Student: The target is an FeS cluster biogenesis domain-containing protein, with this sequence: MNIRITDEAKAAIHRLEREDKKVIRIRGTMTNSCSIFVDVDLIWDTYNADDVVYEDEHLIVQMDSFTKDYTGDTLKLDYKTTGFSITTPSETLVYGLSIKK

The starting nanobody, numbered sequentially, is: QVQLVESGGGLVQPGGSLRLSCAASGSILPPTGRGWYRQAPGKQRELVAHIFLSGMTIYADSVKGRFTISRDNAKNTVYLQMNSLKPEDTAVYYCNEEQRDFRGPSGGSGKYYDSWGQGTQVTVSS

Co-folded model of the target and the binder:
Amino acid sequence: MNIRITDEAKAAIHRLEREDKKVIRIRGTMTNSCSIFVDVDLIWDTYNADDVVYEDEHLIVQMDSFTKDYTGDTLKLDYKTTGFSITTPSETLVYGLSIKK
Amino acid sequence: QVQLVESGGGLVQPGGSLRLSCAASGSILPPTGRGWYRQAPGKQRELVAHIFLSGMTIYADSVKGRFTISRDNAKNTVYLQMNSLKPEDTAVYYCNEEQRDFRGPSGGSGKYYDSWGQGTQVTVSS
Repeated sequence: MNIRITDEAKAAIHRLEREDKKVIRIRGTMTNSCSIFVDVDLIWDTYNADDVVYEDEHLIVQMDSFTKDYTGDTLKLDYKTTGFSITTPSETLVYGLSIKK
Repeated sequence: QVQLVESGGGLVQPGGSLRLSCAASGSILPPTGRGWYRQAPGKQRELVAHIFLSGMTIYADSVKGRFTISRDNAKNTVYLQMNSLKPEDTAVYYCNEEQRDFRGPSGGSGKYYDSWGQGTQVTVSS
């Protein structure tokens, strides 16, 4: 799994929570409808060593195996005036996110 | 805007094979997920197979190992190879395309909505 977290995203995460070490999850959720949809969002999370896809001194990012399969092996987490965005080489998965509780 | 046309259905004996095709026409922006669903008389429509833009595939348990979804992005076409057909596979098969619309004031994964084809009948004789 190749995940790039831009300097803009790291800065925005650091400003939004006051803990020294932050844990967030990129969460893919399939809907309960007759059709298949995957909603992607960001949530604050508790540490789970099995799901870590990125770690530095101040940040842990986590994804479950389903979400990694859905996104593919290359992912960018960025931050713009609209909020957080998550992209792959082929598409934007989501934009304008905040990190949910 | 997107028109989906299924083909390849028909009558086949148990144990036989069919290949369904779904050609999409119209503007397809942004990239989309596509799938096959089926509905037998008196039953609710059910997922058969889905292929995400990433290339990840999922299948209903009842068809795993027998059916294969694939795509040709240059032709905007998705396929369902159905092998080892059983009478319980008899249904109308529908092509589906997931669409996301990122236009608008709210962020998120965009608005999800579906386009559906008219369906193609698959009948496995008994």

Tutor: Every structure and every verdict on binding here is computed, not measured.

Student: The first step edits the binder's CDR2: L to R at position 53 and M to F at position 56. What happens?

Tutor: L53 lies against the target's E91, and M56 against its helix residues F66, D69 and Y70. Computed binding goes up, so this becomes the parent sequence. R53 keeps E91 and adds a hydrogen bond to the target's S90 backbone, while F56 rests on F66 and D69. A polar partner by the acidic E91 and a ring beside F66 both make sense, but this step cannot divide the credit.

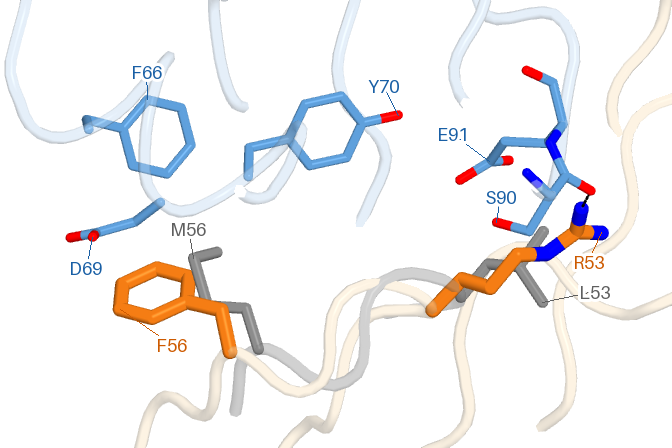
L to R at position 53 and M to F at position 56, with old side chains gray, new ones orange, and target residues F66, D69, Y70, S90 and E91 blue. Each close-up shows one of several predicted models, with close polar atoms joined by dashes; the text counts only contacts that most of the models share.

Student: What about G to D at position 108, in CDR3?

Tutor: G108 forms a backbone-to-backbone hydrogen bond with the target's Y95. Computed binding goes down sharply, and no reliable pose emerges. Such a close approach may need glycine's small size or flexibility.

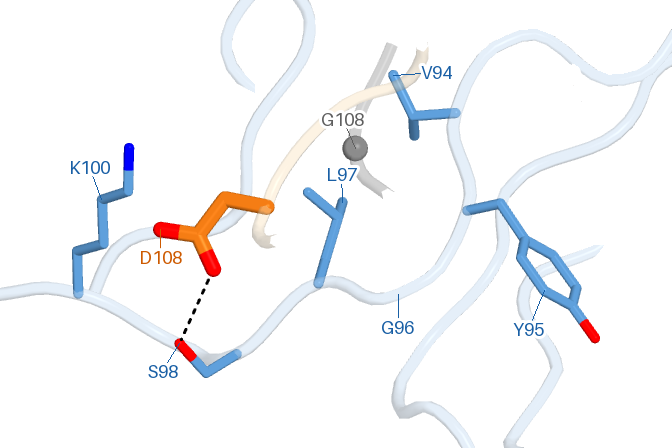
G to D at position 108, near target residues V94, Y95 and G96.

Student: Next come N to S at position 96 and Y to W at position 112, both in CDR3.

Tutor: N96 only grazes the target's S35, whereas Y112 lies on its F37 and hydrogen-bonds to its V38 backbone. Computed binding goes far down, leaving the pose uncertain. Tryptophan is bulkier and lacks tyrosine's hydroxyl, which could explain it, though N96 might help shape the loop.

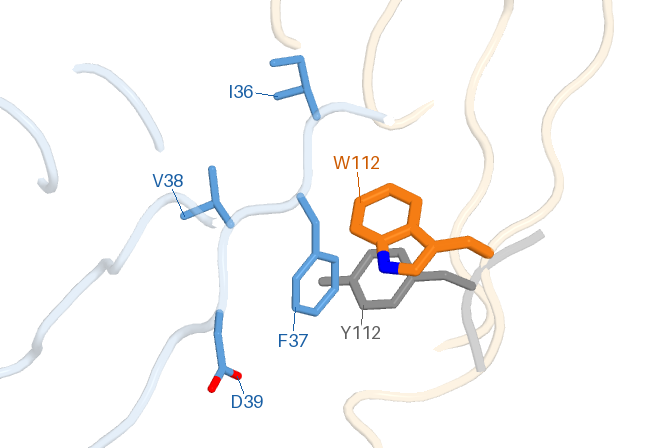
Y to W at position 112, beside target residues F37 and V38.

Student: And F to L at position 52 with R to S at position 100?

Tutor: F52, in CDR2, covers the target's I36, V38 and Y70. R100, in CDR3, hydrogen-bonds to Y70 and the backbone of T92 and L93. Computed binding goes down a long way, with no dependable pose. Both replacements are smaller and probably fall short of their partners; either could be responsible.

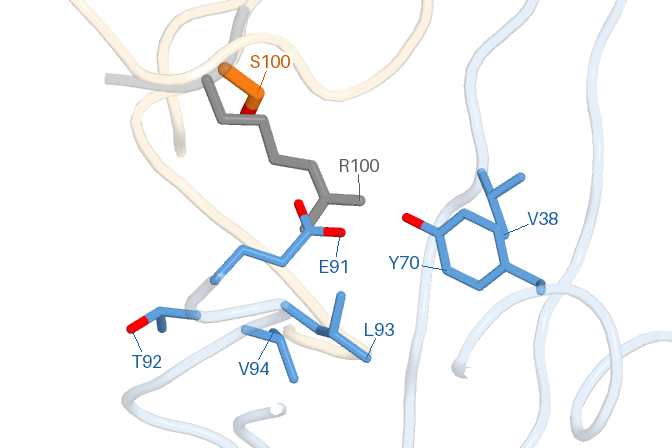
R to S at position 100, overlaid on the parent's pose near target residues Y70, E91, T92 and L93.

Student: How does D to S at position 114 fare?

Tutor: D114, late in CDR3, hydrogen-bonds to the target's S35. Computed binding goes up, and the edit is carried forward. Serine keeps that bond and the binder's E98 gains one to S35, although a few packing contacts elsewhere disappear. Perhaps a neutral partner suffices here, and removing a charge near E98 helps.

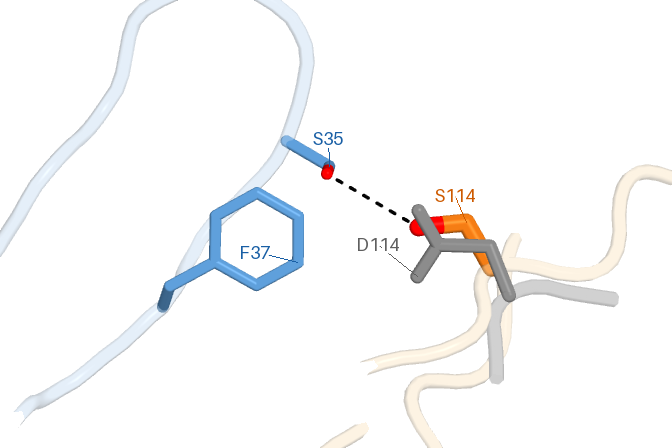
D to S at position 114, with target residues S35 and F37.

Student: Now S to G at position 109 and Y to E at position 112?

Tutor: S109, in CDR3, hydrogen-bonds to the target's V40 backbone, and Y112 holds F37 and V38. Here computed binding goes down. G109 makes no lasting contact, and E112 keeps F37 but loses the V38 bond and sits near the target's negative D39. The binder's R100 swaps Y70 and E91 for a salt bridge with D39. Lost hydrogen bonds and charge repulsion are both plausible causes.

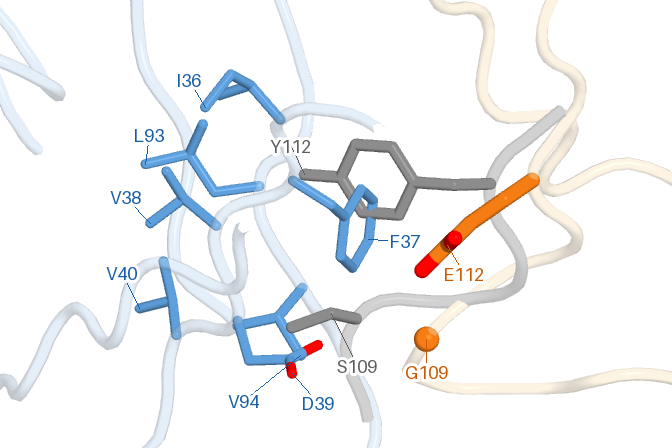
S to G at position 109 and Y to E at position 112, along target residues F37, V38, D39 and V40.

Student: What does H to W at position 50 do?

Tutor: H50, in CDR2, sits against the target's I36. Computed binding goes down steeply, and the binder has no convincing placement. A hydrophobic ring might seem a good match for isoleucine, but there is probably no room for one this large.

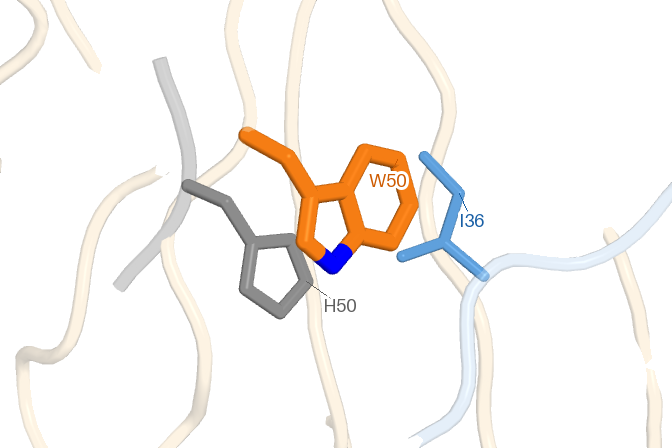
H to W at position 50, next to target residue I36.

Student: Suppose we make the edit F to M at position 56.

Tutor: F56 rests on the target's F66 and D69. Restoring methionine alone makes computed binding go far down. M56 touches both and also Y70, while the binder's framework Y37 loses a hydrogen bond to the target's I36 backbone. The contacts hardly explain so large a fall, but phenylalanine clearly matters in this parent, perhaps because a rigid ring fits the helix better.

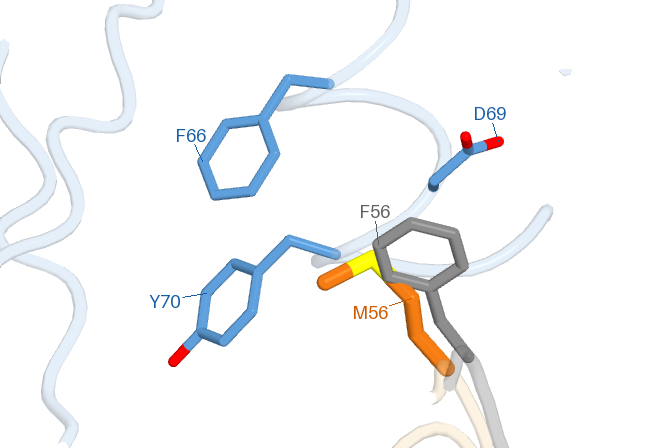
F to M at position 56, facing target residues F66, D69 and Y70.

Student: And F to H at position 56?

Tutor: That puts a different ring against the target's F66 and D69. Computed binding again goes down heavily, this time without a trustworthy pose. Histidine is smaller and more polar, so the site seems to favor a ring that is also hydrophobic.

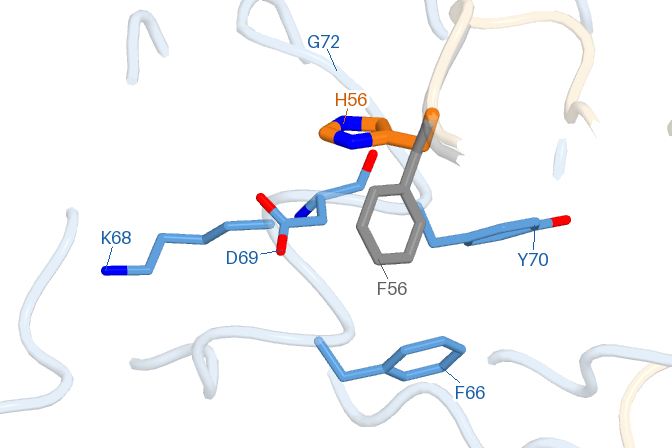
F to H at position 56, overlaid on the parent's pose by target residues F66, D69 and Y70.

Student: What about F to E at position 102?

Tutor: F102, in CDR3, lies over the target's T92 and V94. With glutamate, computed binding goes down. E102 hydrogen-bonds to the T92 backbone, but leaves V94 and approaches the like charge of E91. The new bond apparently cannot repay the repulsion and lost hydrophobic cover.

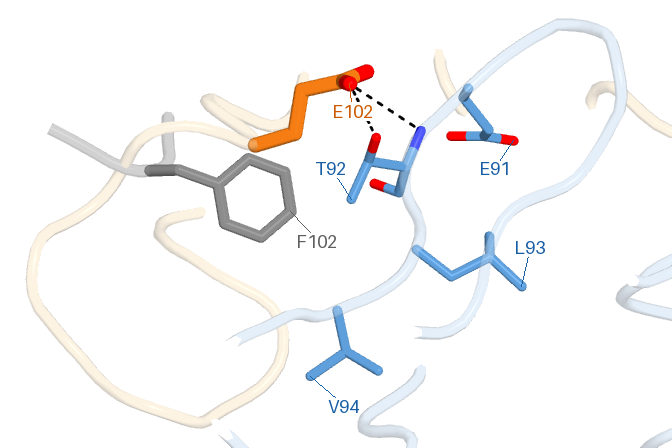
F to E at position 102, over target residues E91, T92 and V94.

Student: Then P to G at position 105 and S to N at position 106?

Tutor: Neither CDR3 residue holds a consistent contact in the parent sequence. Computed binding goes up, and both edits stay. The backbones of G105 and G107 now hydrogen-bond to the target's Y95, N106 brushes it, and the binder's R100 regains packing on L93. Removing proline's constraint may let the loop settle around Y95, though asparagine could contribute.

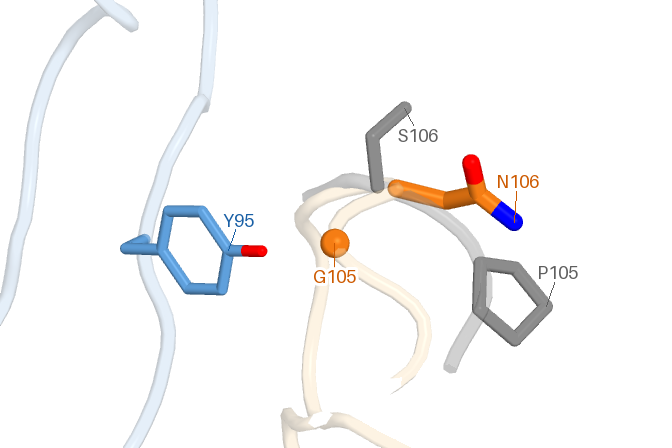
P to G at position 105 and S to N at position 106, near target residue Y95, with the earlier binder overlaid on the new pose.

Student: How about T to V at position 32 and Y to R at position 112?

Tutor: T32, in CDR1, just skims the target's E91; Y112 still holds F37 and V38. For this pair, computed binding goes down. V32 remains marginal. R112 keeps F37 but bonds to S35 instead of V38, and the binder's G107 lets go of Y95. Despite some new contacts elsewhere, I suspect arginine seats the loop less well, but the edits aren't separated.

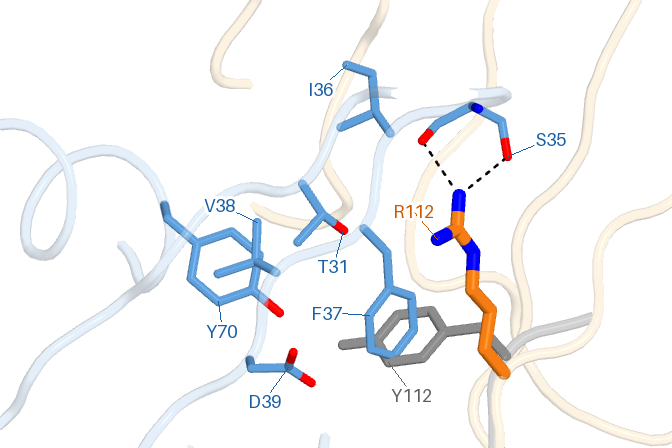
Y to R at position 112, among target residues S35, F37 and V38.

Student: What follows from G to D at position 107 and S to R at position 114?

Tutor: G107 bonds through its backbone to the target's Y95, and S114 bonds to its S35. Computed binding goes down drastically, and no credible pose remains. Each edit puts a larger, charged residue where a small one fits, so either might crowd the interface.

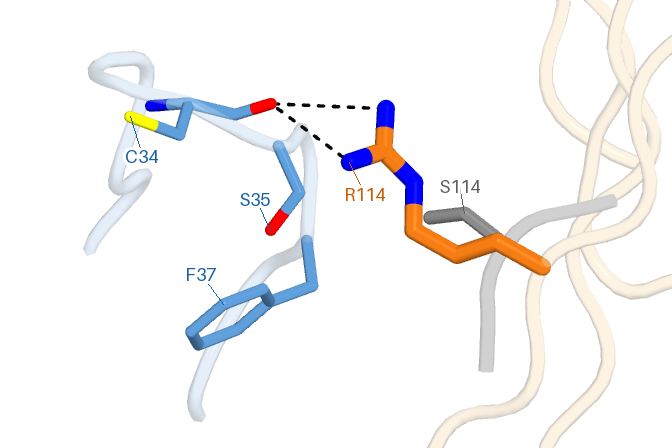
S to R at position 114, near target residues C34, S35 and F37.

Student: And S to K at position 54 with S to L at position 109?

Tutor: Both serines hydrogen-bond to target backbone: S54, in CDR2, at D69 and Y70, and S109 at V40. Computed binding goes far down, and the pose is unresolved. Leucine has no hydroxyl, and lysine is probably too long to replace one, though their separate effects are unknown.

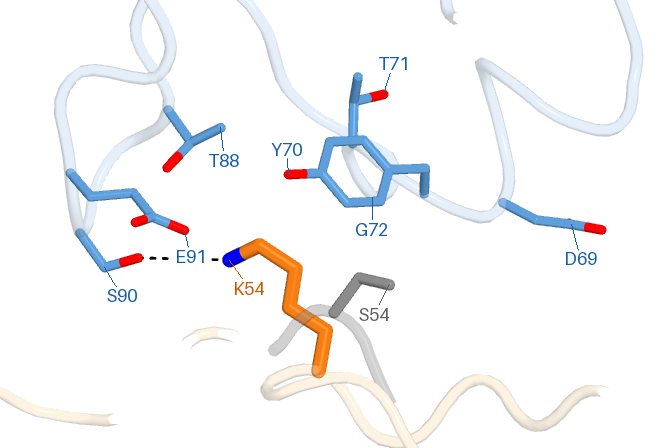
S to K at position 54, beside target residues D69, Y70 and T71.

Student: Take F to G at position 102 and G to S at position 107.

Tutor: F102 now covers the target's T92, V94 and Y95, and G107 bonds to Y95. Computed binding goes down by a wide margin. Both new residues make only glancing contacts, and the binder's G108 and S109 lose their bonds to Y95 and V40. Its R53 gains a salt bridge with E91, but this stretch of CDR3 seems to have lost its grip.

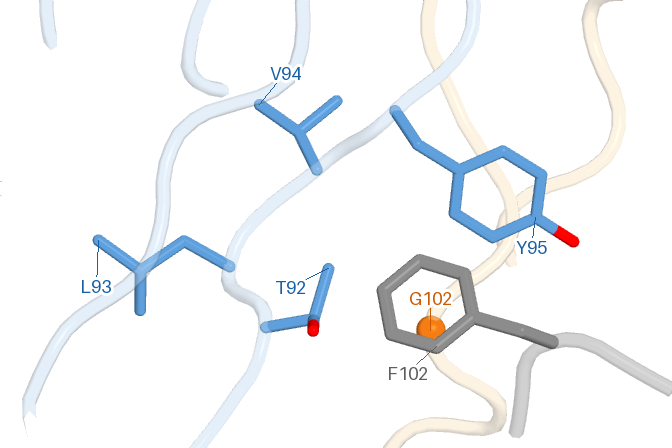
F to G at position 102, over target residues T92, V94 and Y95.

Student: What if we combine F to M at position 56 and G to P at position 105?

Tutor: F56 sits on the target's F66 and D69, and G105 bonds to its Y95. With both reverted, computed binding goes down markedly. P105 loses the bond, M56 adds Y70, and the binder's R53 slips off S90. Methionine was already costly alone, so this doesn't establish proline's share.

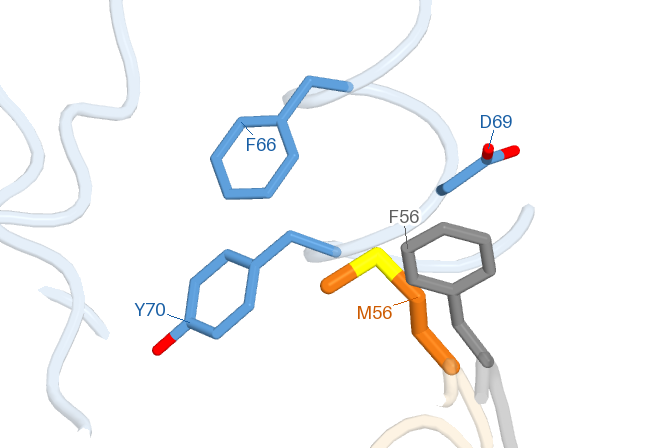
F to M at position 56, against target residues F66, D69 and Y70.

Student: And F to T at position 56 with R to T at position 100?

Tutor: F56 meets the target's helix, while R100 hydrogen-bonds to Y70, forms a salt bridge with E91 and lies on L93. Computed binding goes down severely, with no firm pose. Threonine probably lacks the surface for one role and the reach and charge for the other, though only position 56 has been edited alone.

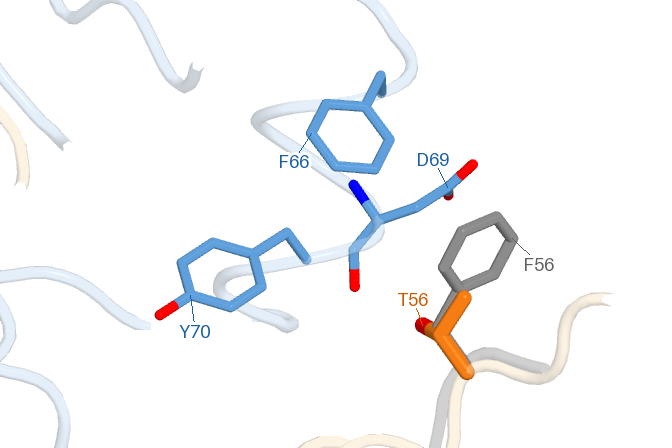
F to T at position 56, overlaid on the parent's pose near target residues F66, D69 and Y70.

Student: Which design comes out best overall?

Tutor: The one carrying R53, F56, G105, N106 and S114. Its computed binding is far above the start's, and its predicted interface is confident: QVQLVESGGGLVQPGGSLRLSCAASGSILPPTGRGWYRQAPGKQRELVAHIFRSGFTIYADSVKGRFTISRDNAKNTVYLQMNSLKPEDTAVYYCNEEQRDFRGGNGGSGKYYSSWGQGTQVTVSS

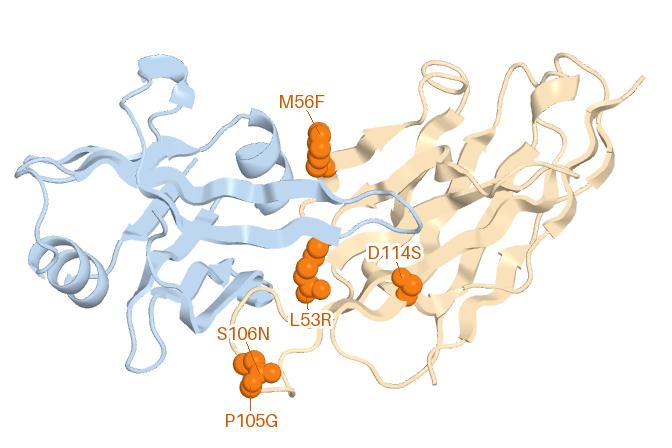
The final complex, with the target pale blue, the binder pale orange and side chains that differ from the start as orange spheres.

Student: So what does this target want from a binder?

Tutor: The predictions favor hydrophobic rings at binder position 56, against the target's F66 and D69, and at 102, over T92, V94 and Y95. They favor a modest side chain like H50 beside I36, and a small neutral hydrogen-bonding one at 114 for S35. Glycines at 105, 107 and 108 let the backbone bond to Y95, with 108 the only one tested alone.

Paired edits suggest, less firmly, keeping F52 on I36 and Y70, Y112 on F37 and V38, serines at 54 and 109 for the target's backbone, and arginines at 53 and 100 near E91. Avoid acidic side chains near the target's E91 and D39, extra bulk where the binder approaches closely, and trimming the large residues that carry the interface.